# Substitutions in a nanobody against a HEPN domain-containing protein

The target, a HEPN domain-containing protein from Euryarchaeota: MFADAISEAYYAMFHAAKSLLALKDIYPKTHTGVVVQFGLQFVNEGLIEELYAKSFAKAQTKREIADYDIYYEPSKEEAESIVEDAERFLVRIKKAIDEMPKSRI

The starting nanobody, numbered sequentially like the target: QVQLVESGGGLVRTGGSLRLSCAASGSTFRVYKVKWYRQAPGLQREWIATILVRGPIYYASSVEGRFTGSRENEETVYLYLNNLEPEDTAVYYCEVIYSTDGDAYWGQGTQVTVSS

All structures and binding effects described here were predicted by computation, and none was measured.

## 1. L52F and A104P

The first mutant combined L52F and A104P, and the prediction was enhanced binding. In CDR2, Phe52 rested on the target's Ala57 as leucine had, offering a broader nonpolar face. CDR3 position 104 made no lasting contact with either side chain, though proline may have stiffened the loop. The binder's Tyr32 lost its packing against target Thr32, Val35 and Ala57 but kept Val36. Neither substitution could be credited alone, and both entered the template, the best design so far.

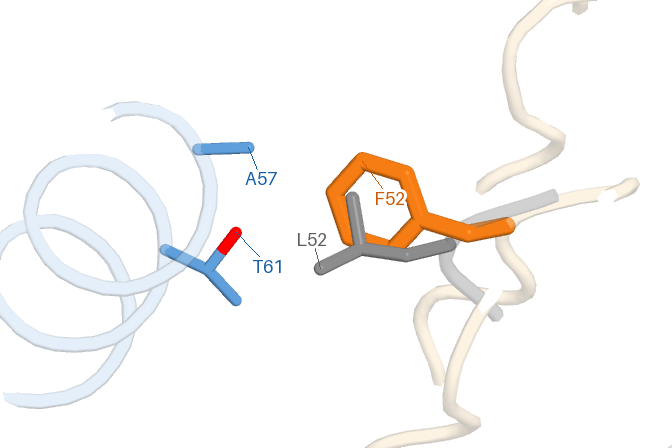
L52F beside target Ala57 and Thr61, with the old side chain gray, the new one orange and target residues blue. Each close-up shows one of several predicted models, with close polar atoms joined by dashes; the discussion ignores those that don't recur across predictions.

## 2. Y32F and D101Y

The predicted effect of Y32F with D101Y, judged against the template, was a large reduction in binding. Tyr32 in CDR1 had leaned on target Val36, while Asp101 in CDR3 had grazed target Gly33, Val36 and Gln37. The mutant could not be placed reliably. Either the missing hydroxyl or a bulky ring crowding that helix could have been responsible.

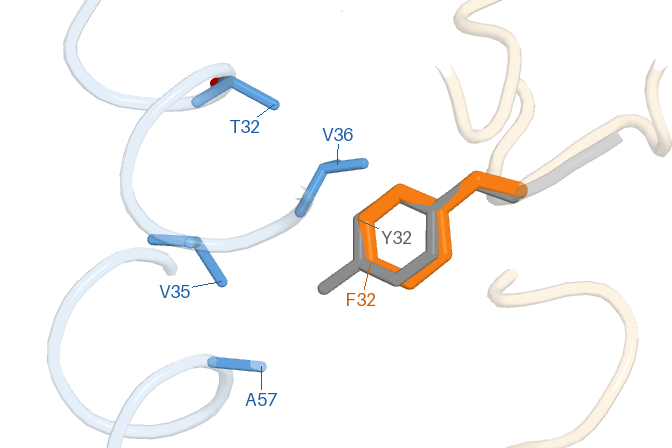
Y32F, overlaid on the template's pose, with target Thr32, Val35, Val36 and Ala57.

## 3. I97P and S99G

Against the template, I97P with S99G was predicted to bind far more weakly. In CDR3, Ile97 had only brushed target Thr32, and Ser99 target Val36 and Leu40, yet no dependable binding arrangement remained. Proline restricts the backbone and glycine loosens it, so the loop may have changed shape.

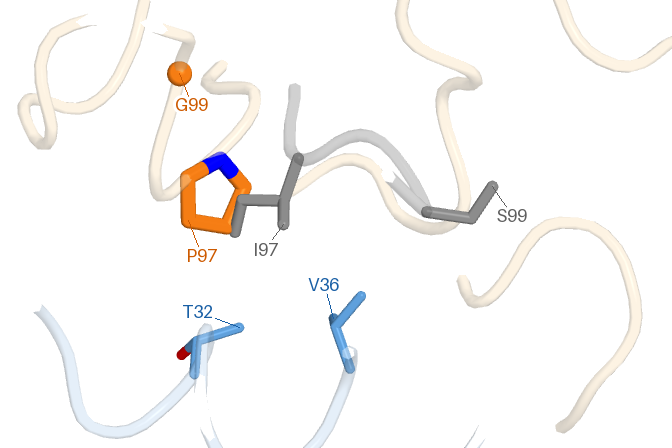
I97P and S99G, overlaid on the template's pose, near target Thr32 and Val36.

## 4. F52G and D103E

Modelled binding with F52G and D103E worsened sharply, leaving the nanobody's position uncertain. Glycine removed the ring that had covered target Ala57, whereas glutamate merely lengthened a CDR3 acid at the fringe of target Lys29. The lost packing seemed the likelier cause.

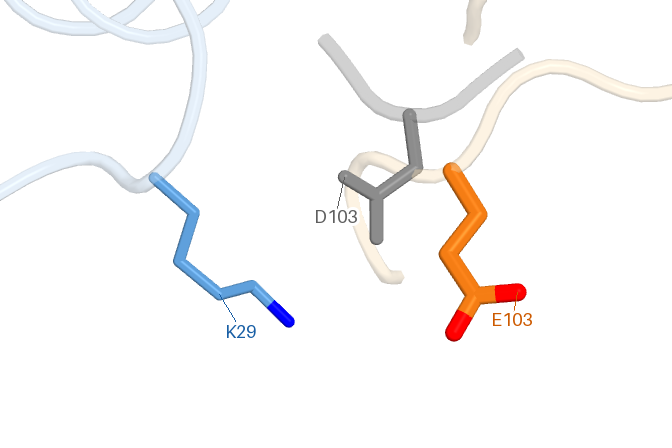
D103E, overlaid on the template's pose, near target Lys29.

## 5. Y32W and G102V

The computed affinity of the Y32W and G102V mutant came out far behind the template's, and no convincing complex emerged. Tryptophan enlarged the ring that had met target Val36. Valine added a branched side chain where CDR3's Gly102 had skimmed target Thr30, Thr32, Gly33 and Val36. Either might have overfilled the space.

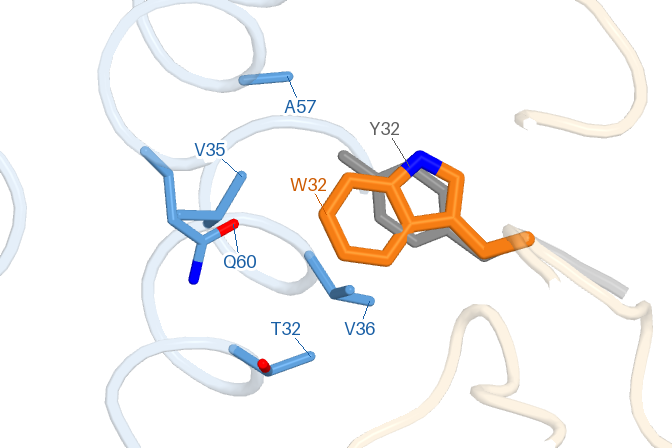
Y32W among target Thr32, Val35, Val36, Ala57 and Gln60.

## 6. V31I and Y98F

The mutant carrying V31I and Y98F was predicted to bind the target better. CDR1 position 31 had no persistent contact before or after, and CDR3's Phe98 touched target Val36 as faintly as tyrosine had. The binder's Ile97, however, now packed against target Thr32, suggesting an indirect adjustment of the loops. Both substitutions joined the template.

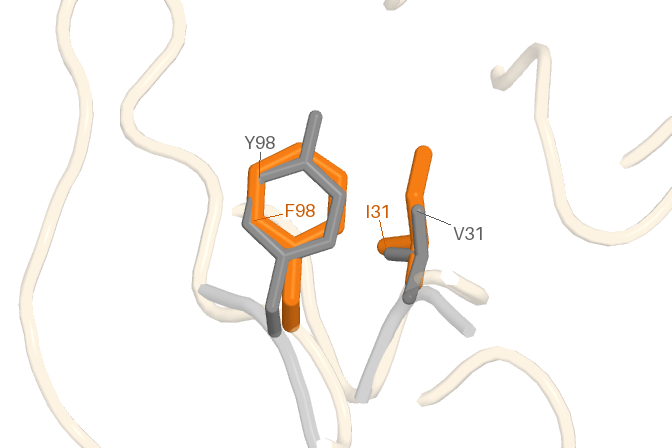
V31I and Y98F, with no target residue close enough to be drawn.

## 7. Y58F and D101T

For Y58F with D101T, the prediction was greatly reduced binding. In CDR2, Phe58 lay across target Thr61, Lys62 and Ile65 just as tyrosine had. Thr101 kept aspartate's glancing contact with target Val36 and Gln37 and also brushed Gly33. These contacts did not explain the drop, though the lost hydroxyl or negative charge may have mattered.

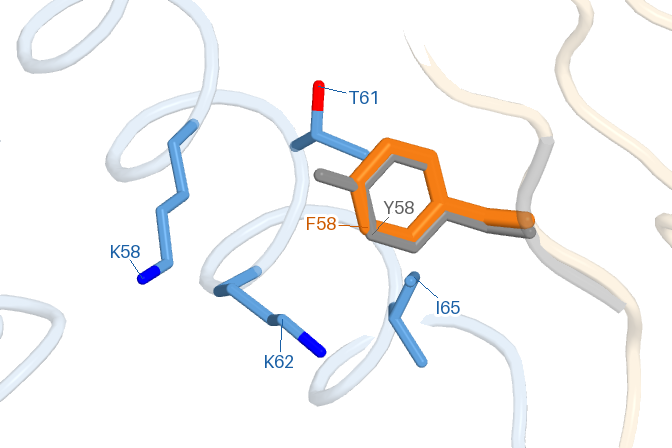
Y58F beside target Lys58, Thr61, Lys62 and Ile65.

## 8. F98W and D101F

The computed effect of F98W with D101F was a steep fall in binding, with no trustworthy placement. Phe98 and Asp101 had both sat at the edge of target Val36, the aspartate also near Gln37. Larger aromatics add hydrophobic surface, but CDR3 may have lacked room for them against this helix.

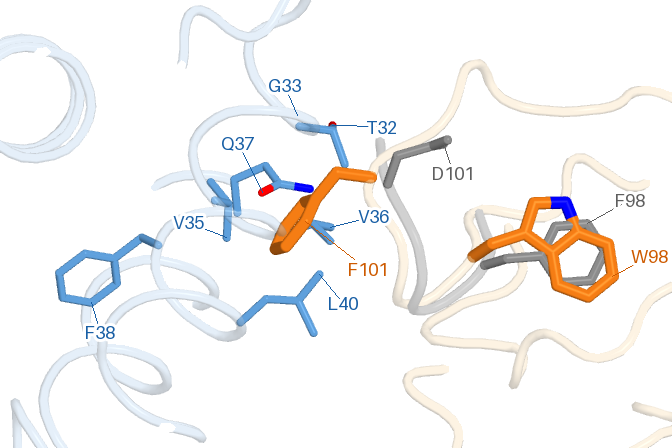
F98W and D101F, overlaid on the template's pose, with target Thr32, Gly33, Val36, Gln37 and their neighbors.

## 9. Y32F and K33H

Compared with the template, Y32F with K33H was much weaker in the predictions and found no reliable fit. Tyr32 had packed on target Val36, and CDR1's Lys33 had lightly met target Thr32, Gln60 and Glu64. Histidine, shorter and mostly neutral, would complement that glutamate less well. Y32F had now appeared in two heavy losses, though never alone.

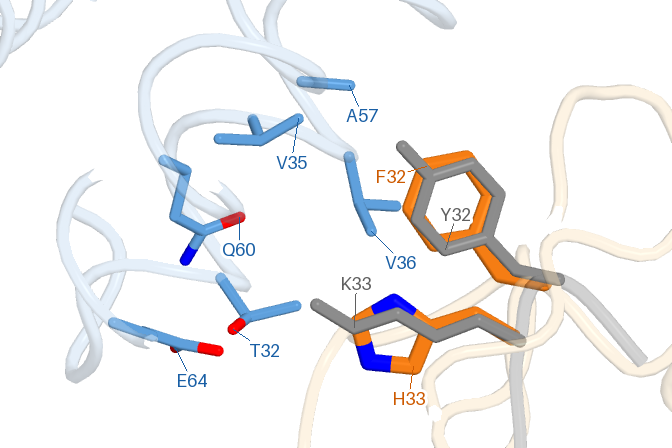
Y32F and K33H with target Thr32, Val35, Val36, Ala57, Gln60 and Glu64.

## 10. K33R and S99D

Predicted binding with K33R and S99D improved. Arg33 kept lysine's loose contacts with target Thr32, Gln60 and Glu64, preserving a positive charge near the acid. Asp99 packed against target Leu40, which serine had only grazed. Aspartate is an unusual partner for leucine, so its size may have mattered more than its charge. The binder's Phe52 lost packing it had been making on target Thr61, but the pair was carried into the template.

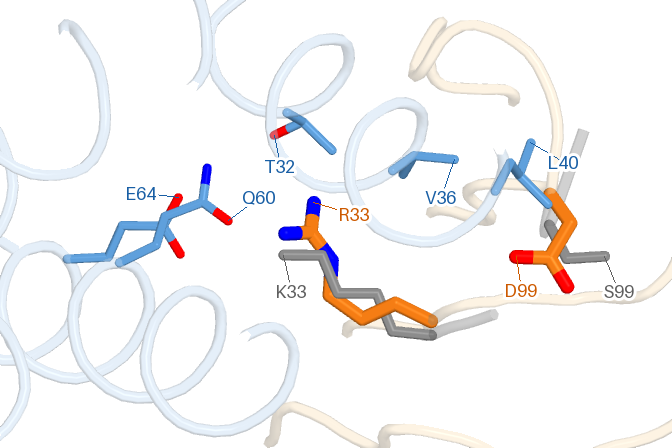
K33R and S99D with target Thr32, Val36, Leu40, Gln60 and Glu64.

## 11. I97L and T100V

The expected affinity of the I97L and T100V mutant fell well behind the template's, and its position became unclear. Ile97 had packed on target Thr32, and CDR3's Thr100 had made a backbone hydrogen bond to target Gln37. Valine could in principle keep that bond, so its missing hydroxyl, or leucine's different branching, may have disturbed the loop instead.

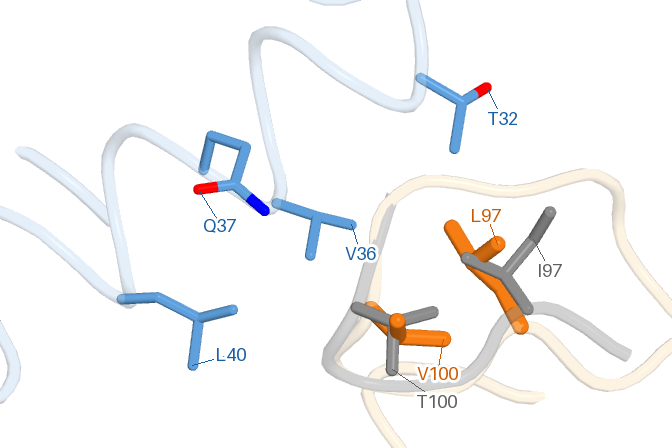
I97L and T100V near target Thr32, Val36, Gln37 and Leu40.

## 12. F52T and D99E

With F52T and D99E, the nanobody was predicted to bind much worse. Thr52 gave up the ring's packing on target Ala57 and only grazed Thr61. The longer Glu99 traded packing on target Leu40 for faint contacts with Val36, Leu40 and Asn44. The binder's Arg33 gained a salt bridge to target Glu64, which apparently could not offset the poorer fit.

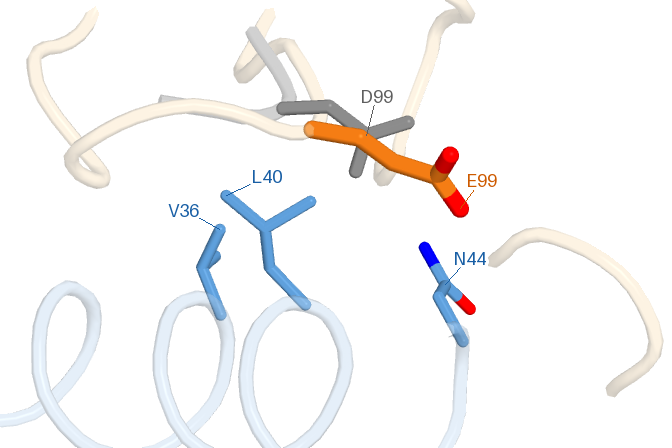
D99E near target Val36, Leu40 and Asn44.

## 13. Y32Q and Y58L

Y32Q together with Y58L drew a prediction of severely reduced binding, without a credible complex. Tyr32 had covered target Val36, and Tyr58 had spanned target Thr61, Lys62 and Ile65. Flexible, polar glutamine and smaller leucine probably could not replace flat rings against these helices.

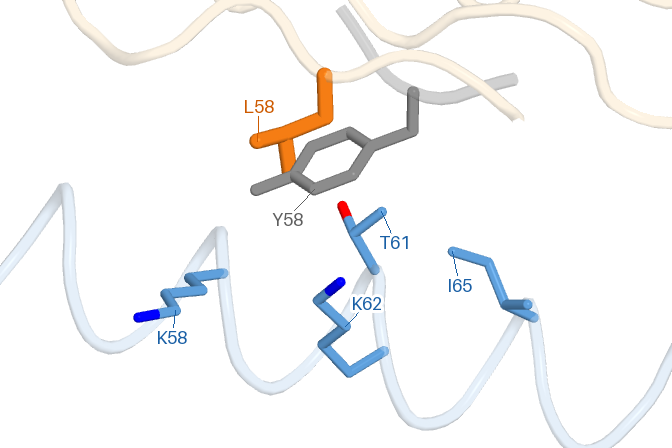
Y58L beside target Lys58, Thr61, Lys62 and Ile65.

## 14. R33A and T100E

The modelled effect of R33A with T100E was a major loss of binding, and the orientation was unresolved. Alanine removed the positive charge near target Glu64. Glutamate put a long acid where Thr100's backbone had bonded to target Gln37. Both made the binder more negative, which may have suited the Glu64 region poorly.

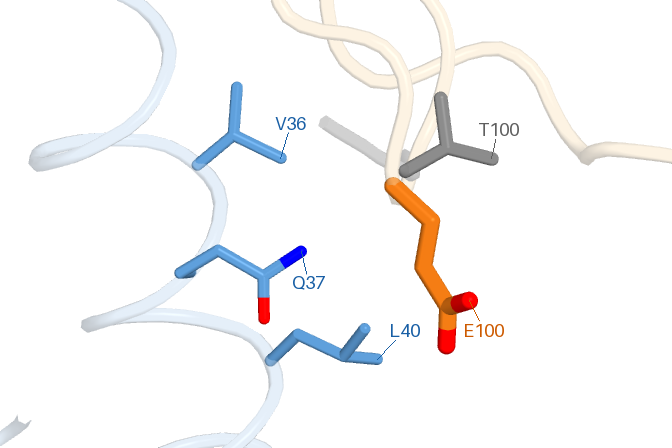
T100E near target Val36, Gln37 and Leu40.

## 15. I97Y and D99F

Set against the template, I97Y with D99F was computed to be far weaker and had no well-defined pose. Ile97 and Asp99 had packed on target Thr32 and Leu40, respectively. Phenylalanine would seem a natural partner for leucine, but the rings may have been too large for this stretch of CDR3.

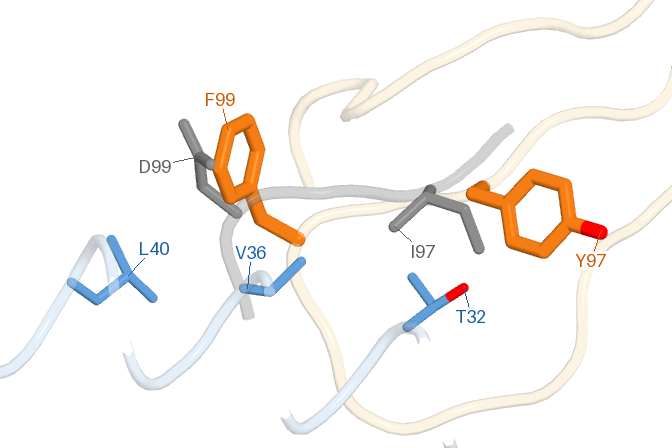
I97Y and D99F near target Thr32, Val36 and Leu40.

## 16. Y58S and G102T

Predicted binding with Y58S and G102T deteriorated greatly, and no placement was convincing. Serine kept a hydroxyl but removed the ring lying on target Thr61, Lys62 and Ile65. Threonine, like valine earlier, added branching where Gly102 had passed close to target Thr32 and Gly33, possibly crowding them.

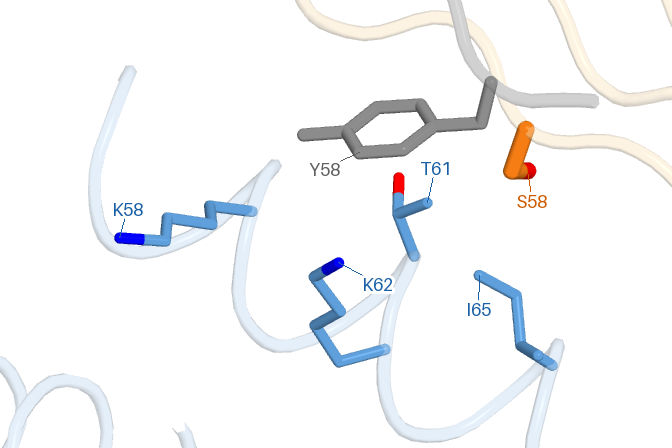
Y58S beside target Lys58, Thr61, Lys62 and Ile65.

## 17. D99S and D101E

The predicted affinity of the D99S and D101E mutant came out behind the template's. Restoring Ser99 lost the packing on target Leu40 and left a light touch on Val36. Glu101 also just reached Val36, whereas aspartate had brushed target Thr30, Gly33 and Gln37. The binder's Phe52 regained target Thr61. The decline fitted a useful role for Asp99, though D101E may have contributed.

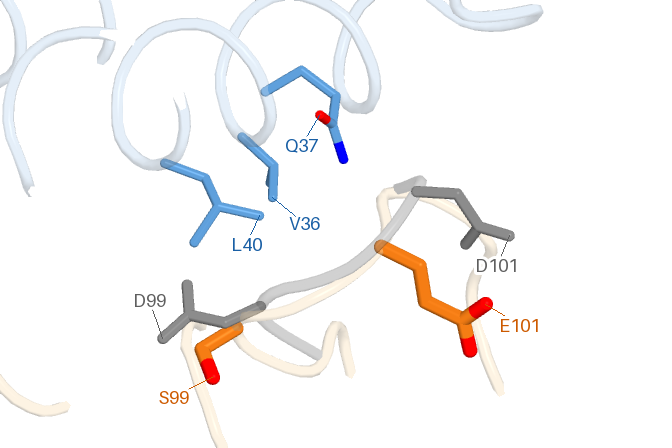
D99S and D101E near target Val36, Gln37 and Leu40.

## What the predictions favor

The best design was mutant 10, carrying V31I, K33R, L52F, Y98F, S99D and A104P. It had a confidently modelled interface and far better predicted binding than the starting nanobody.

Its sequence: QVQLVESGGGLVRTGGSLRLSCAASGSTFRIYRVKWYRQAPGLQREWIATIFVRGPIYYASSVEGRFTGSRENEETVYLYLNNLEPEDTAVYYCEVIFDTDGDPYWGQGTQVTVSS

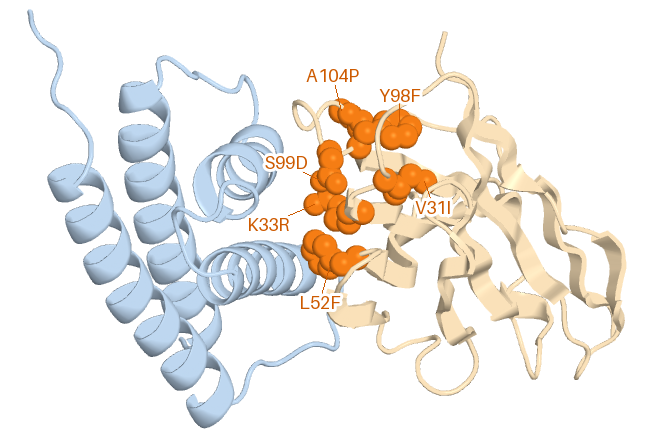
The final complex, with the target pale blue, the binder pale orange and side chains that differ from the start as orange spheres.

Because substitutions came in pairs, preferences at single positions remain inferences. The predictions favored aromatic rings against the target's helices: binder Tyr32 on Val36, Phe52 on Ala57, and Tyr58 across Thr61, Lys62 and Ile65. In CDR3 they favored compact side chains, with Ile97 on target Thr32, Asp99 on Leu40, and Thr100 bonding through its backbone to Gln37.

Residues that were never varied also carried the interface. The binder's Lys35 formed a salt bridge with target Glu64 and, like framework Tyr37, hydrogen-bonded to target Tyr68. Framework Trp47 packed on target Ile65 and Tyr68, and Ser61 hydrogen-bonded to target Asp69.

The predictions argued for keeping a long, positive side chain at binder position 33, aspartate at 101 and glycine at 102. They argued against replacing Tyr32 or Tyr58, even with phenylalanine, shrinking Phe52 to glycine or threonine, or adding aromatic bulk to CDR3 where it met the target.